Substitutions in a nanobody against an FeS cluster biogenesis protein

The target was an FeS cluster biogenesis domain-containing protein from Bacillaceae.

Target sequence: MSVNITFTDAAKEMLTPIVAESGRQLKLKYDTNGCGCLVDGVPALWLVDEADEDDLAVETNFVPVLLERSRLIFFDETMTIDVKPGTTVFQLKSPGQMLNGHMPLVKVGSGDER

Starting nanobody, numbered sequentially along the chain: QVQLVESGGGLVQAGGSLRLSCAASGSIISFYIVGWYRQAPGKQRELVAAISNRGRTNYADSVKGRFTISRGNAKNTVYLQMNSLSVEDTAVYYCAAAPGLRSVSAVREEDYKYWGQGTQVTVSS

Folding the sequences together gives this model.
């Protein structure tokens, strides 16, 4: 299954100052909140220090985005990352549906290594 | 998609120094592992130095202690400072970028998806 992700201009403008200095990776996570209940997960946008072993990188019209290889079935083949009008909250859309209309950027991890 | 343009090459006497620049556009270079490769006439292209998206570095043994790779995050640029140059350093130098899925020590030449056009470095005796 191949995935195509596009960022809107609004999403790029919001993300650029946040991500430009970090050296971190942007990940579209299927977040089950640690419970292991796959049907209860939601898409989340994570800023992570490193890719996990299960991750693959998807090139986009902005920066590469990591997705979990084993969780691709919970996403659509074509998706758009947008910003909710008048806010600083992201949205994940596909043709015909809103996959997550309230998707904040989450910084995951804590330490820097040189 | 990232586009890479090298600059800073030229003619220098042995013992001299040069600083190469790899300017990126179309994406944010800090999302990529960046490597400098070189190819002398009649030789295979070889890794010189690489820097991870998090700033960890890896150097070829032949350049350790003489060359330094670094990032200019505010300028979307990666640098190669080359000191104590010798005629054996004469080559075309290329910068290349790879998605950050591997450690800087494990990344292979075929992992680099994006390549610059190269800049000539010539060291005279």
């Amino acid at each position: 299954m191949s995935v195509n992700i596009t960022f809107t201009d609004a999403a790029k403008e919001m993300l650029t100052p946040i991500v430009a200095e970090s050296g971190r990776q942007l990940k579209l996570k299927y977040d089950t909140n640690g419970c292991g209940c796959l049907v209860d997960g939601v898409p989340a946008l994570w800023l992570v220090d490193e890719a996990d072993e299960d991750d693959l990188a998807v090139e986009t019209n902005f920066v590469p985005v990591l997705l979990e290889r084993s969780r691709l079935i919970f996403f659509d083949e074509t998706m758009t990352i947008d910003v909710k009008p008048g806010t600083t909250v992201f949205q994940l859309k596909s043709p015909g549906q809103m996959l997550n209309g309230h998707m904040p950027l989450v910084k995951v991890g804590s330490g820097d290594e040189r | 998609q990232v586009q890479l343009v090298e600059s800073g090459g030229g003619l220098v006497q042995a013992g001299g120094s040069l600083r190469l620049s790899c300017a990126a556009s179309g994406s944010i270079i800090s999302f990529y592992i960046v490597g400098w490769y070189r190819q002398a006439p009649g030789k295979q292209r070889e890794l010189v130095a690489a820097i991870s998206n998090r700033g960890r570095t890896n150097y070829a043994d032949s350049v350790k202690g003489r060359f330094t790779i670094s990032r200019g995050n505010a300028k979307n640029t990666v640098y190669l400072q080359m000191n104590s140059l010798s005629v054996e350093d004469t080559a075309v130098y290329y910068c290349a970028a790879a998605p950050g899925l591997r450690s800087v020590s494990a990344v292979r030449e075929e992992d680099y998806k994006y390549w610059g056009q190269g800049t000539q470095v010539t060291v005279s005796s």

All structures and effects on binding described here were predicted by computation, and none was measured.

The first variant, Y32H, replaced a CDR1 tyrosine that lay against target P64. Predicted binding was far weaker than for the starting design, which served as the reference. No reliable complex emerged, perhaps because the smaller, more polar imidazole covers a proline ring less well.

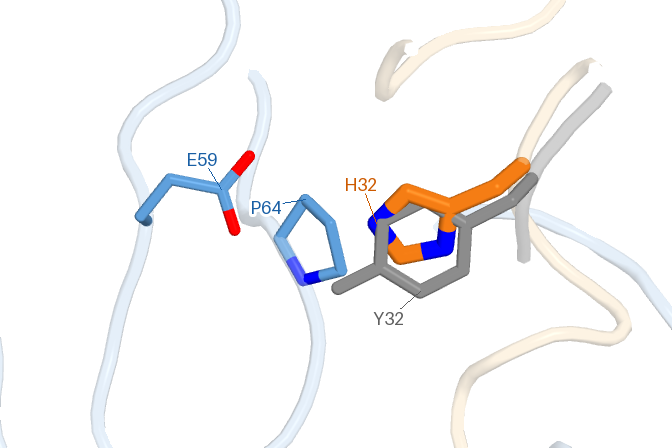
Y32H near target E59 and P64, with the old side chain gray, the new one orange and target residues blue. Throughout, dashed lines are the polar contacts of just the one model drawn; only those that persist from model to model count as bonds in the text.

R56H/G100N changed a CDR2 arginine that grazed target E113 and R114 and a CDR3 glycine that grazed target Q25. The pair gave a predicted loss. The binder's placement became uncertain, and the effects of the two substitutions could not be separated.

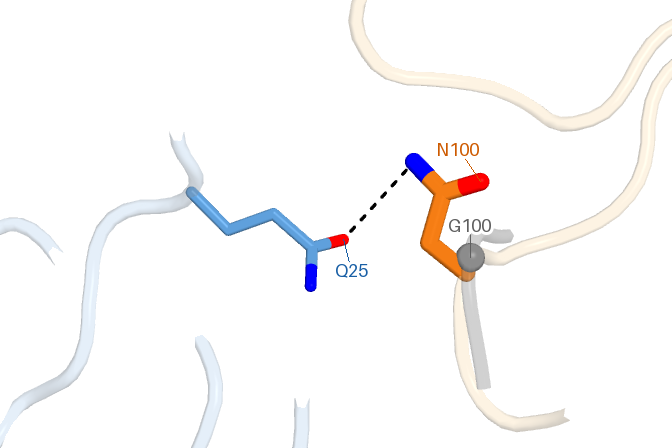
G100N beside target Q25.

Y32K put lysine in place of the tyrosine resting on target P64. The modelled interaction got weaker, with no dependable binding geometry. A flexible, charged chain probably makes a poor substitute for a flat ring.

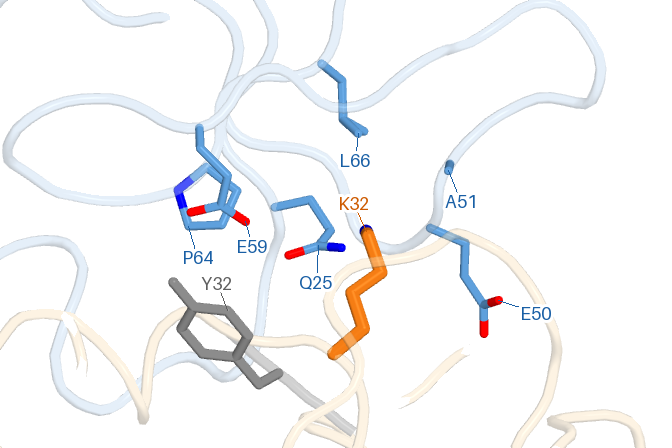
Y32K laid onto the reference pose, with target Q25, E50, A51, E59, P64 and L66.

Y32V exchanged the same ring over target P64 for a small, branched hydrocarbon. This variant was far inferior by the score and could not be placed with confidence. Hydrophobic character alone seemed insufficient, and valine may lack the necessary reach.

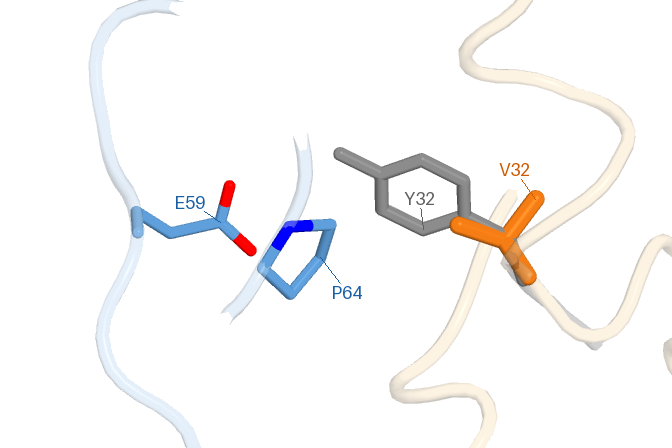
Y32V laid onto the reference pose, near target E59 and P64.

P99L altered a CDR3 proline in marginal contact with target E59. The result was a poorer predicted binder, with no trustworthy contacts to explain why. Proline restricts the backbone, so its removal may have loosened the loop.

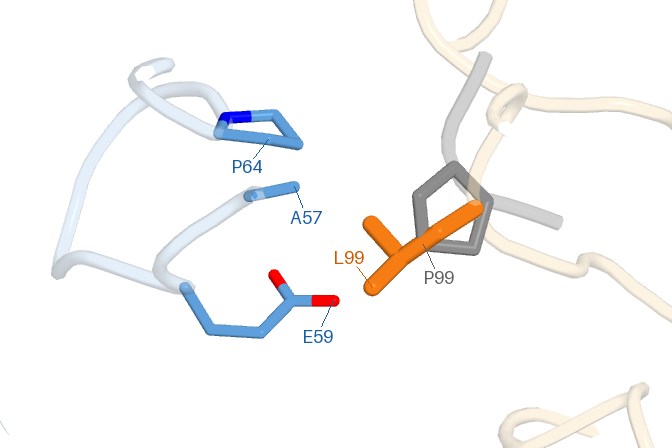
P99L with target A57, E59 and P64.

F31A removed a CDR1 ring that touched target V19, Q25, L26, V63 and P64. Predicted binding was stronger, and this variant became the reference. Alanine retained only the contact with V63, while binder I28 gained packing against target V19. The loop may have settled differently around the smaller residue, although the contacts do not fully explain a gain after so much packing was lost.

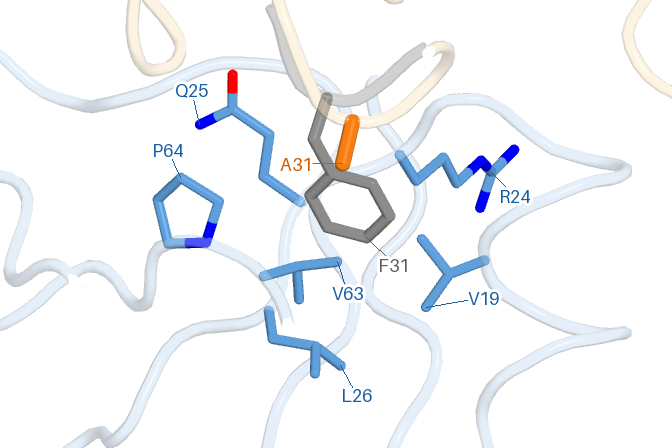
F31A among target V19, R24, Q25, L26, V63 and P64.

Y32D introduced a carboxylate where tyrosine met target P64. A large predicted loss followed, and the complex was poorly defined. Besides giving up the ring, aspartate may have been repelled by nearby target E59.

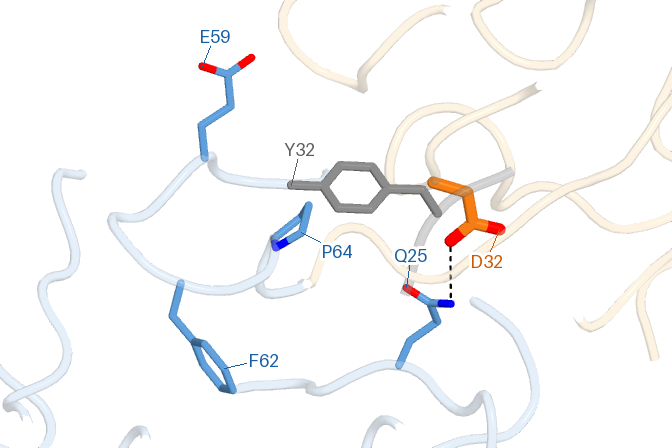
Y32D with target Q25, E59, F62 and P64.

S27D replaced the CDR1 serine that hydrogen-bonded to the backbone of target F62. The modelled interaction became much weaker, leaving no credible pose. Aspartate normally cannot donate a side-chain hydrogen bond as serine can, and its charge may be costly so close to the target backbone.

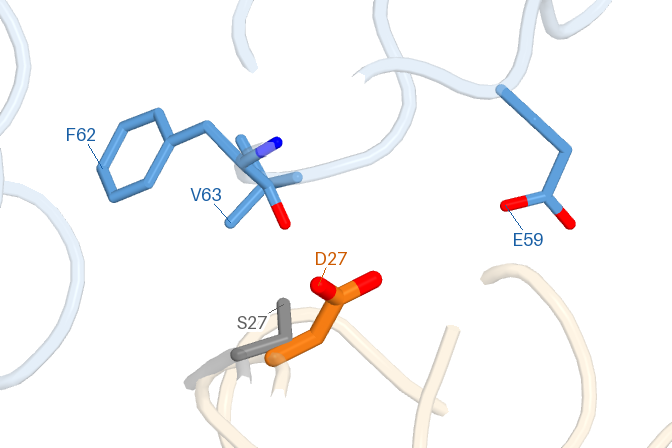
S27D near target E59, F62 and V63.

I28L shifted the branch point of a CDR1 side chain nestled against target T16, V19, A20, F62 and V63. Predicted binding was essentially unchanged, and the reference kept isoleucine. Leucine touched the same residues, while binder S30 and R54 gained hydrogen bonds to the target backbone at V19 and S22, respectively. This largely nonpolar patch apparently accepted either isomer, and the added bonds brought no evident advantage.

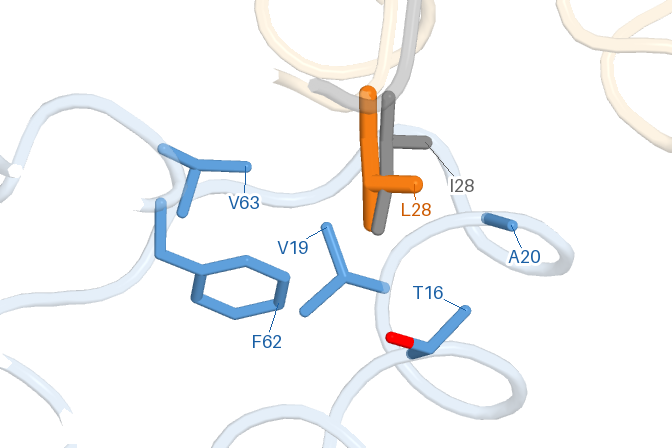
I28L against target T16, V19, A20, F62 and V63.

N53R/R102Y changed a CDR2 asparagine that hydrogen-bonded to target Q25 and the G23 backbone, along with a CDR3 arginine that had no persistent target contact. The variant was a much poorer predicted binder and lacked a settled orientation. Arginine may have been too long for the site beside G23, but an effect of R102Y could not be excluded.

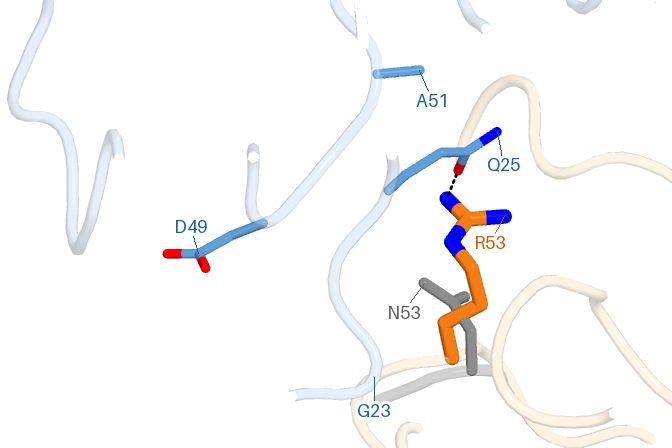
N53R with target G23, Q25, D49 and A51.

G100A added a methyl group to the glycine at the edge of target Q25. It produced a predicted gain and was carried forward. The alanine backbone hydrogen-bonded to Q25, and binder Y32 gained a hydrogen bond to target E59. Binder R54 lost its packing on target D49 but bonded to the target's S22 backbone. Alanine may have helped by limiting the flexibility of CDR3.

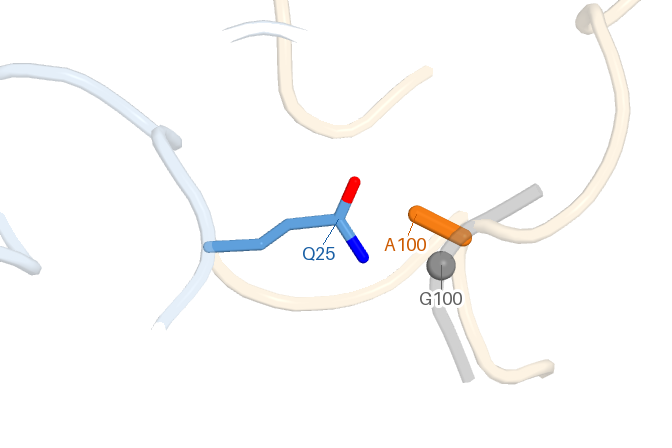
G100A beside target Q25.

N53S shortened the asparagine, which in this reference bonded to the backbone of target G23. The variant was superior by the score and became the reference. Serine preserved that bond and added one to target Q25, which also exchanged its bond with the binder's A100 backbone for one with the A31 backbone. The compact side chain probably let Q25 fit more comfortably among the loops.

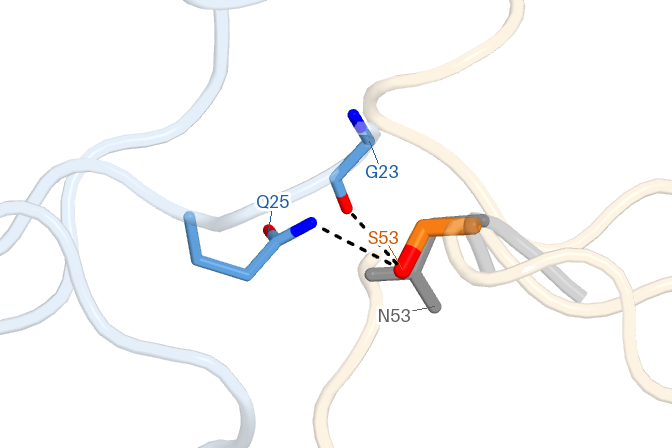
N53S with target G23 and Q25.

S27L/S53I replaced two hydroxyl-bearing side chains with hydrocarbons, the first having bonded to the target's F62 backbone and the second to its G23 backbone and Q25. Predicted binding was far weaker. Leucine found no lasting contact, and isoleucine lay against target G23, R24 and Q25 without hydrogen bonds. Binder A100 regained its bond to Q25, but binder Q1 lost a backbone bond to target T60, and binder I28 lost contact with target T16 and V19. This pattern suggests that CDR1 had lost an anchor, though neither substitution was tested alone.

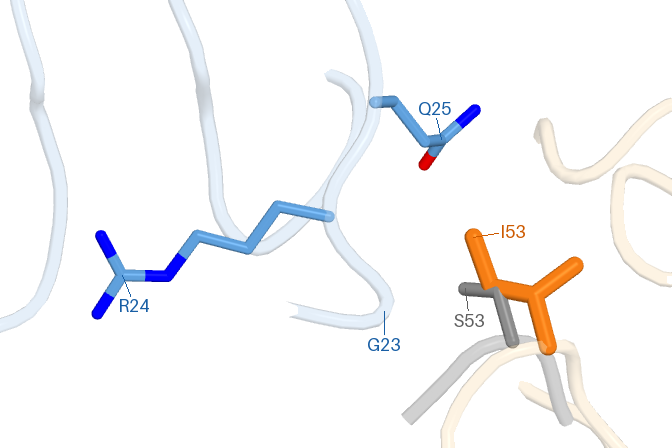
S53I with target G23, R24 and Q25.

S53P/R56H altered the serine bonded to target G23 and Q25 and the arginine that skimmed target R114. The modelled interaction stayed about level, and the reference was retained. Proline rested on G23 without either hydrogen bond, histidine remained peripheral, and binder A100 lost its packing on Q25. Unless the two effects cancelled, compactness may matter more than hydrogen bonding at position 53.

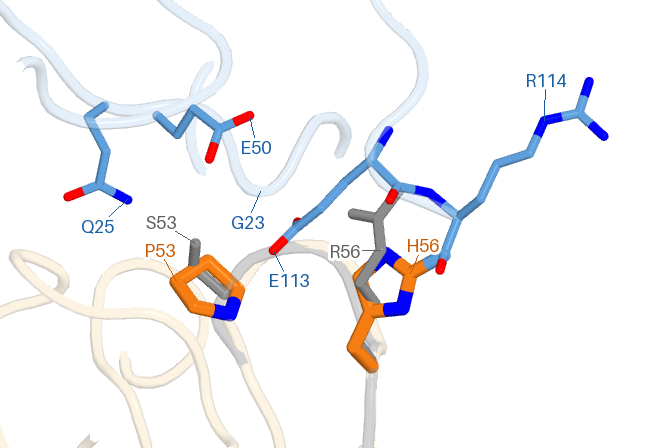
S53P/R56H with target G23, Q25, E50, E113 and R114.

S27T/A31F changed the serine bonded to the target's F62 backbone and the alanine that touched target V63 and bonded through its own backbone to Q25. Together they gave a predicted gain, and both entered the reference. Threonine kept the F62 bond, while phenylalanine recovered its packing on target V19, Q25, L26, V63 and P64 and kept the backbone bond. Binder Y32 and K113 now lay against target E59, and binder R54 against target D49. The contacts of binder Q1, I28 and R54 with target T60, V19 and S22, respectively, were lost. Since removing this ring had earlier been favorable, its value may depend on the surrounding residues, or threonine may have supplied the gain.

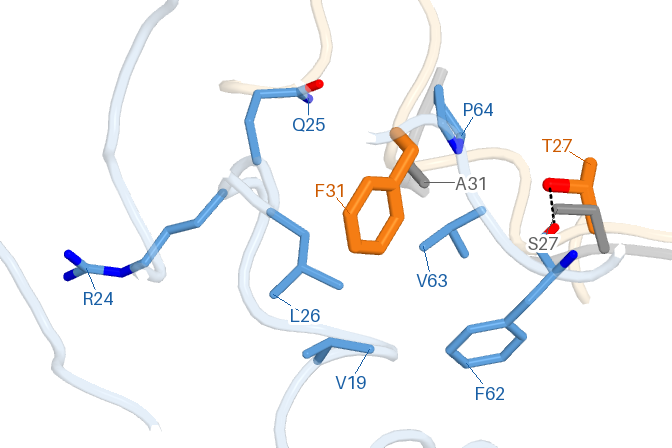
S27T/A31F with target V19, R24, Q25, L26, F62, V63 and P64.

F31Y/Y32T added a hydroxyl to the ring lying between target V19 and P64 and shortened the tyrosine that bonded to target E59 and covered P64. The variant was far inferior by the score, and its binding mode was unresolved. Loss of the Y32 ring could suffice as an explanation, though a hydroxyl in the mostly nonpolar site of F31 may have added to the cost.

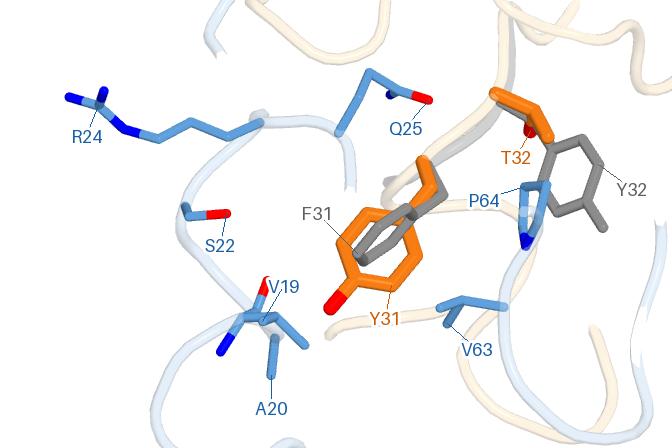
F31Y/Y32T laid onto the reference pose, with target V19, A20, S22, R24, Q25, V63 and P64.

G26Y placed a large ring on a CDR1 glycine that only brushed target F62. The predicted loss was large, and no reliable contacts were available to explain it. The loop may need a backbone conformation that glycine adopts easily, or may lack room for tyrosine.

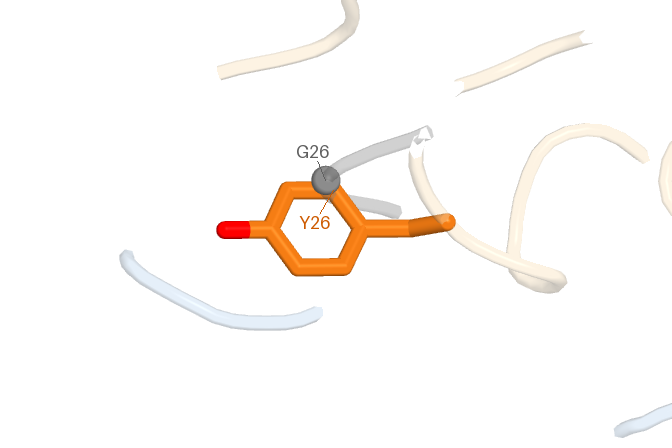
G26Y laid onto the reference pose, with no target residue close enough to be drawn.

Y32N substituted a short amide for the tyrosine that lay on target E59 and P64 and hydrogen-bonded to E59. The modelled interaction got much weaker, with no well-defined complex. Asparagine can donate a hydrogen bond, but it probably could not both reach the glutamate and cover the proline.

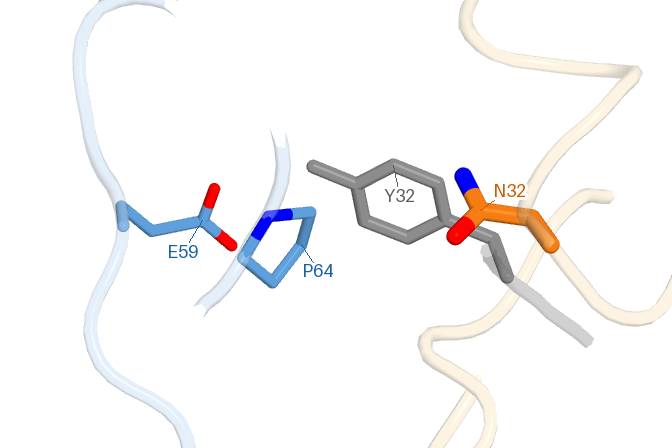
Y32N near target E59 and P64.

The best design of the series was the reference established by S27T/A31F. With phenylalanine restored at position 31, it differed from the start by S27T/N53S/G100A. It was a far better predicted binder than the starting nanobody, and its interface was modelled with confidence.

Final sequence: QVQLVESGGGLVQAGGSLRLSCAASGTIISFYIVGWYRQAPGKQRELVAAISSRGRTNYADSVKGRFTISRGNAKNTVYLQMNSLSVEDTAVYYCAAAPALRSVSAVREEDYKYWGQGTQVTVSS

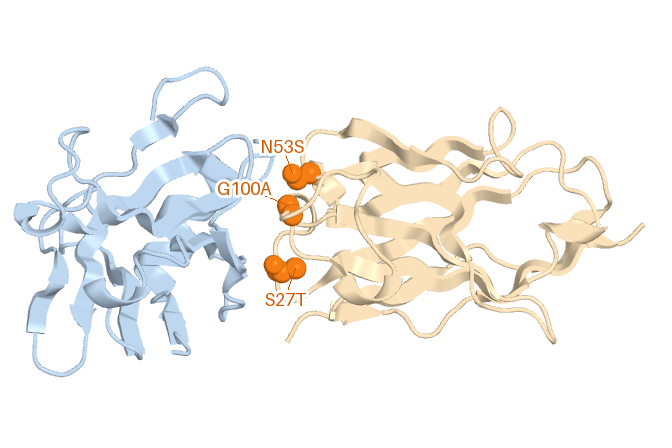
The whole final complex, with the target pale blue, the binder pale orange and the side chains that differ from the start as orange spheres.

Against this target, the predictions favored an interface built largely on CDR1. Binder position 27 suited a small hydroxyl-bearing residue bonded to the target's F62 backbone, and position 28 took isoleucine or leucine against target A20, F62 and V63. Binder S30 bonded to the A20 backbone. The clearest preference was for tyrosine at 32, spanning target E59 and P64, since every replacement tried gave a predicted loss. Position 31 accepted alanine or phenylalanine, so extensive contact alone did not make a residue essential.

In the other loops, the predictions favored a compact residue such as serine at 53, beside target G23, along with proline at 99 and alanine at 100. The final model also paired binder R54 with target D49 in a salt bridge, laid binder L101 on target L56 and A57, and gathered binder K113 and Y114 around target E59, although these binder positions were never varied. The predictions argued against replacing Y32 and against tyrosine at 26, aspartate at 27 or leucine at 99. On the less certain evidence of paired substitutions, they also disfavored leucine at 27 and bulky side chains at 53.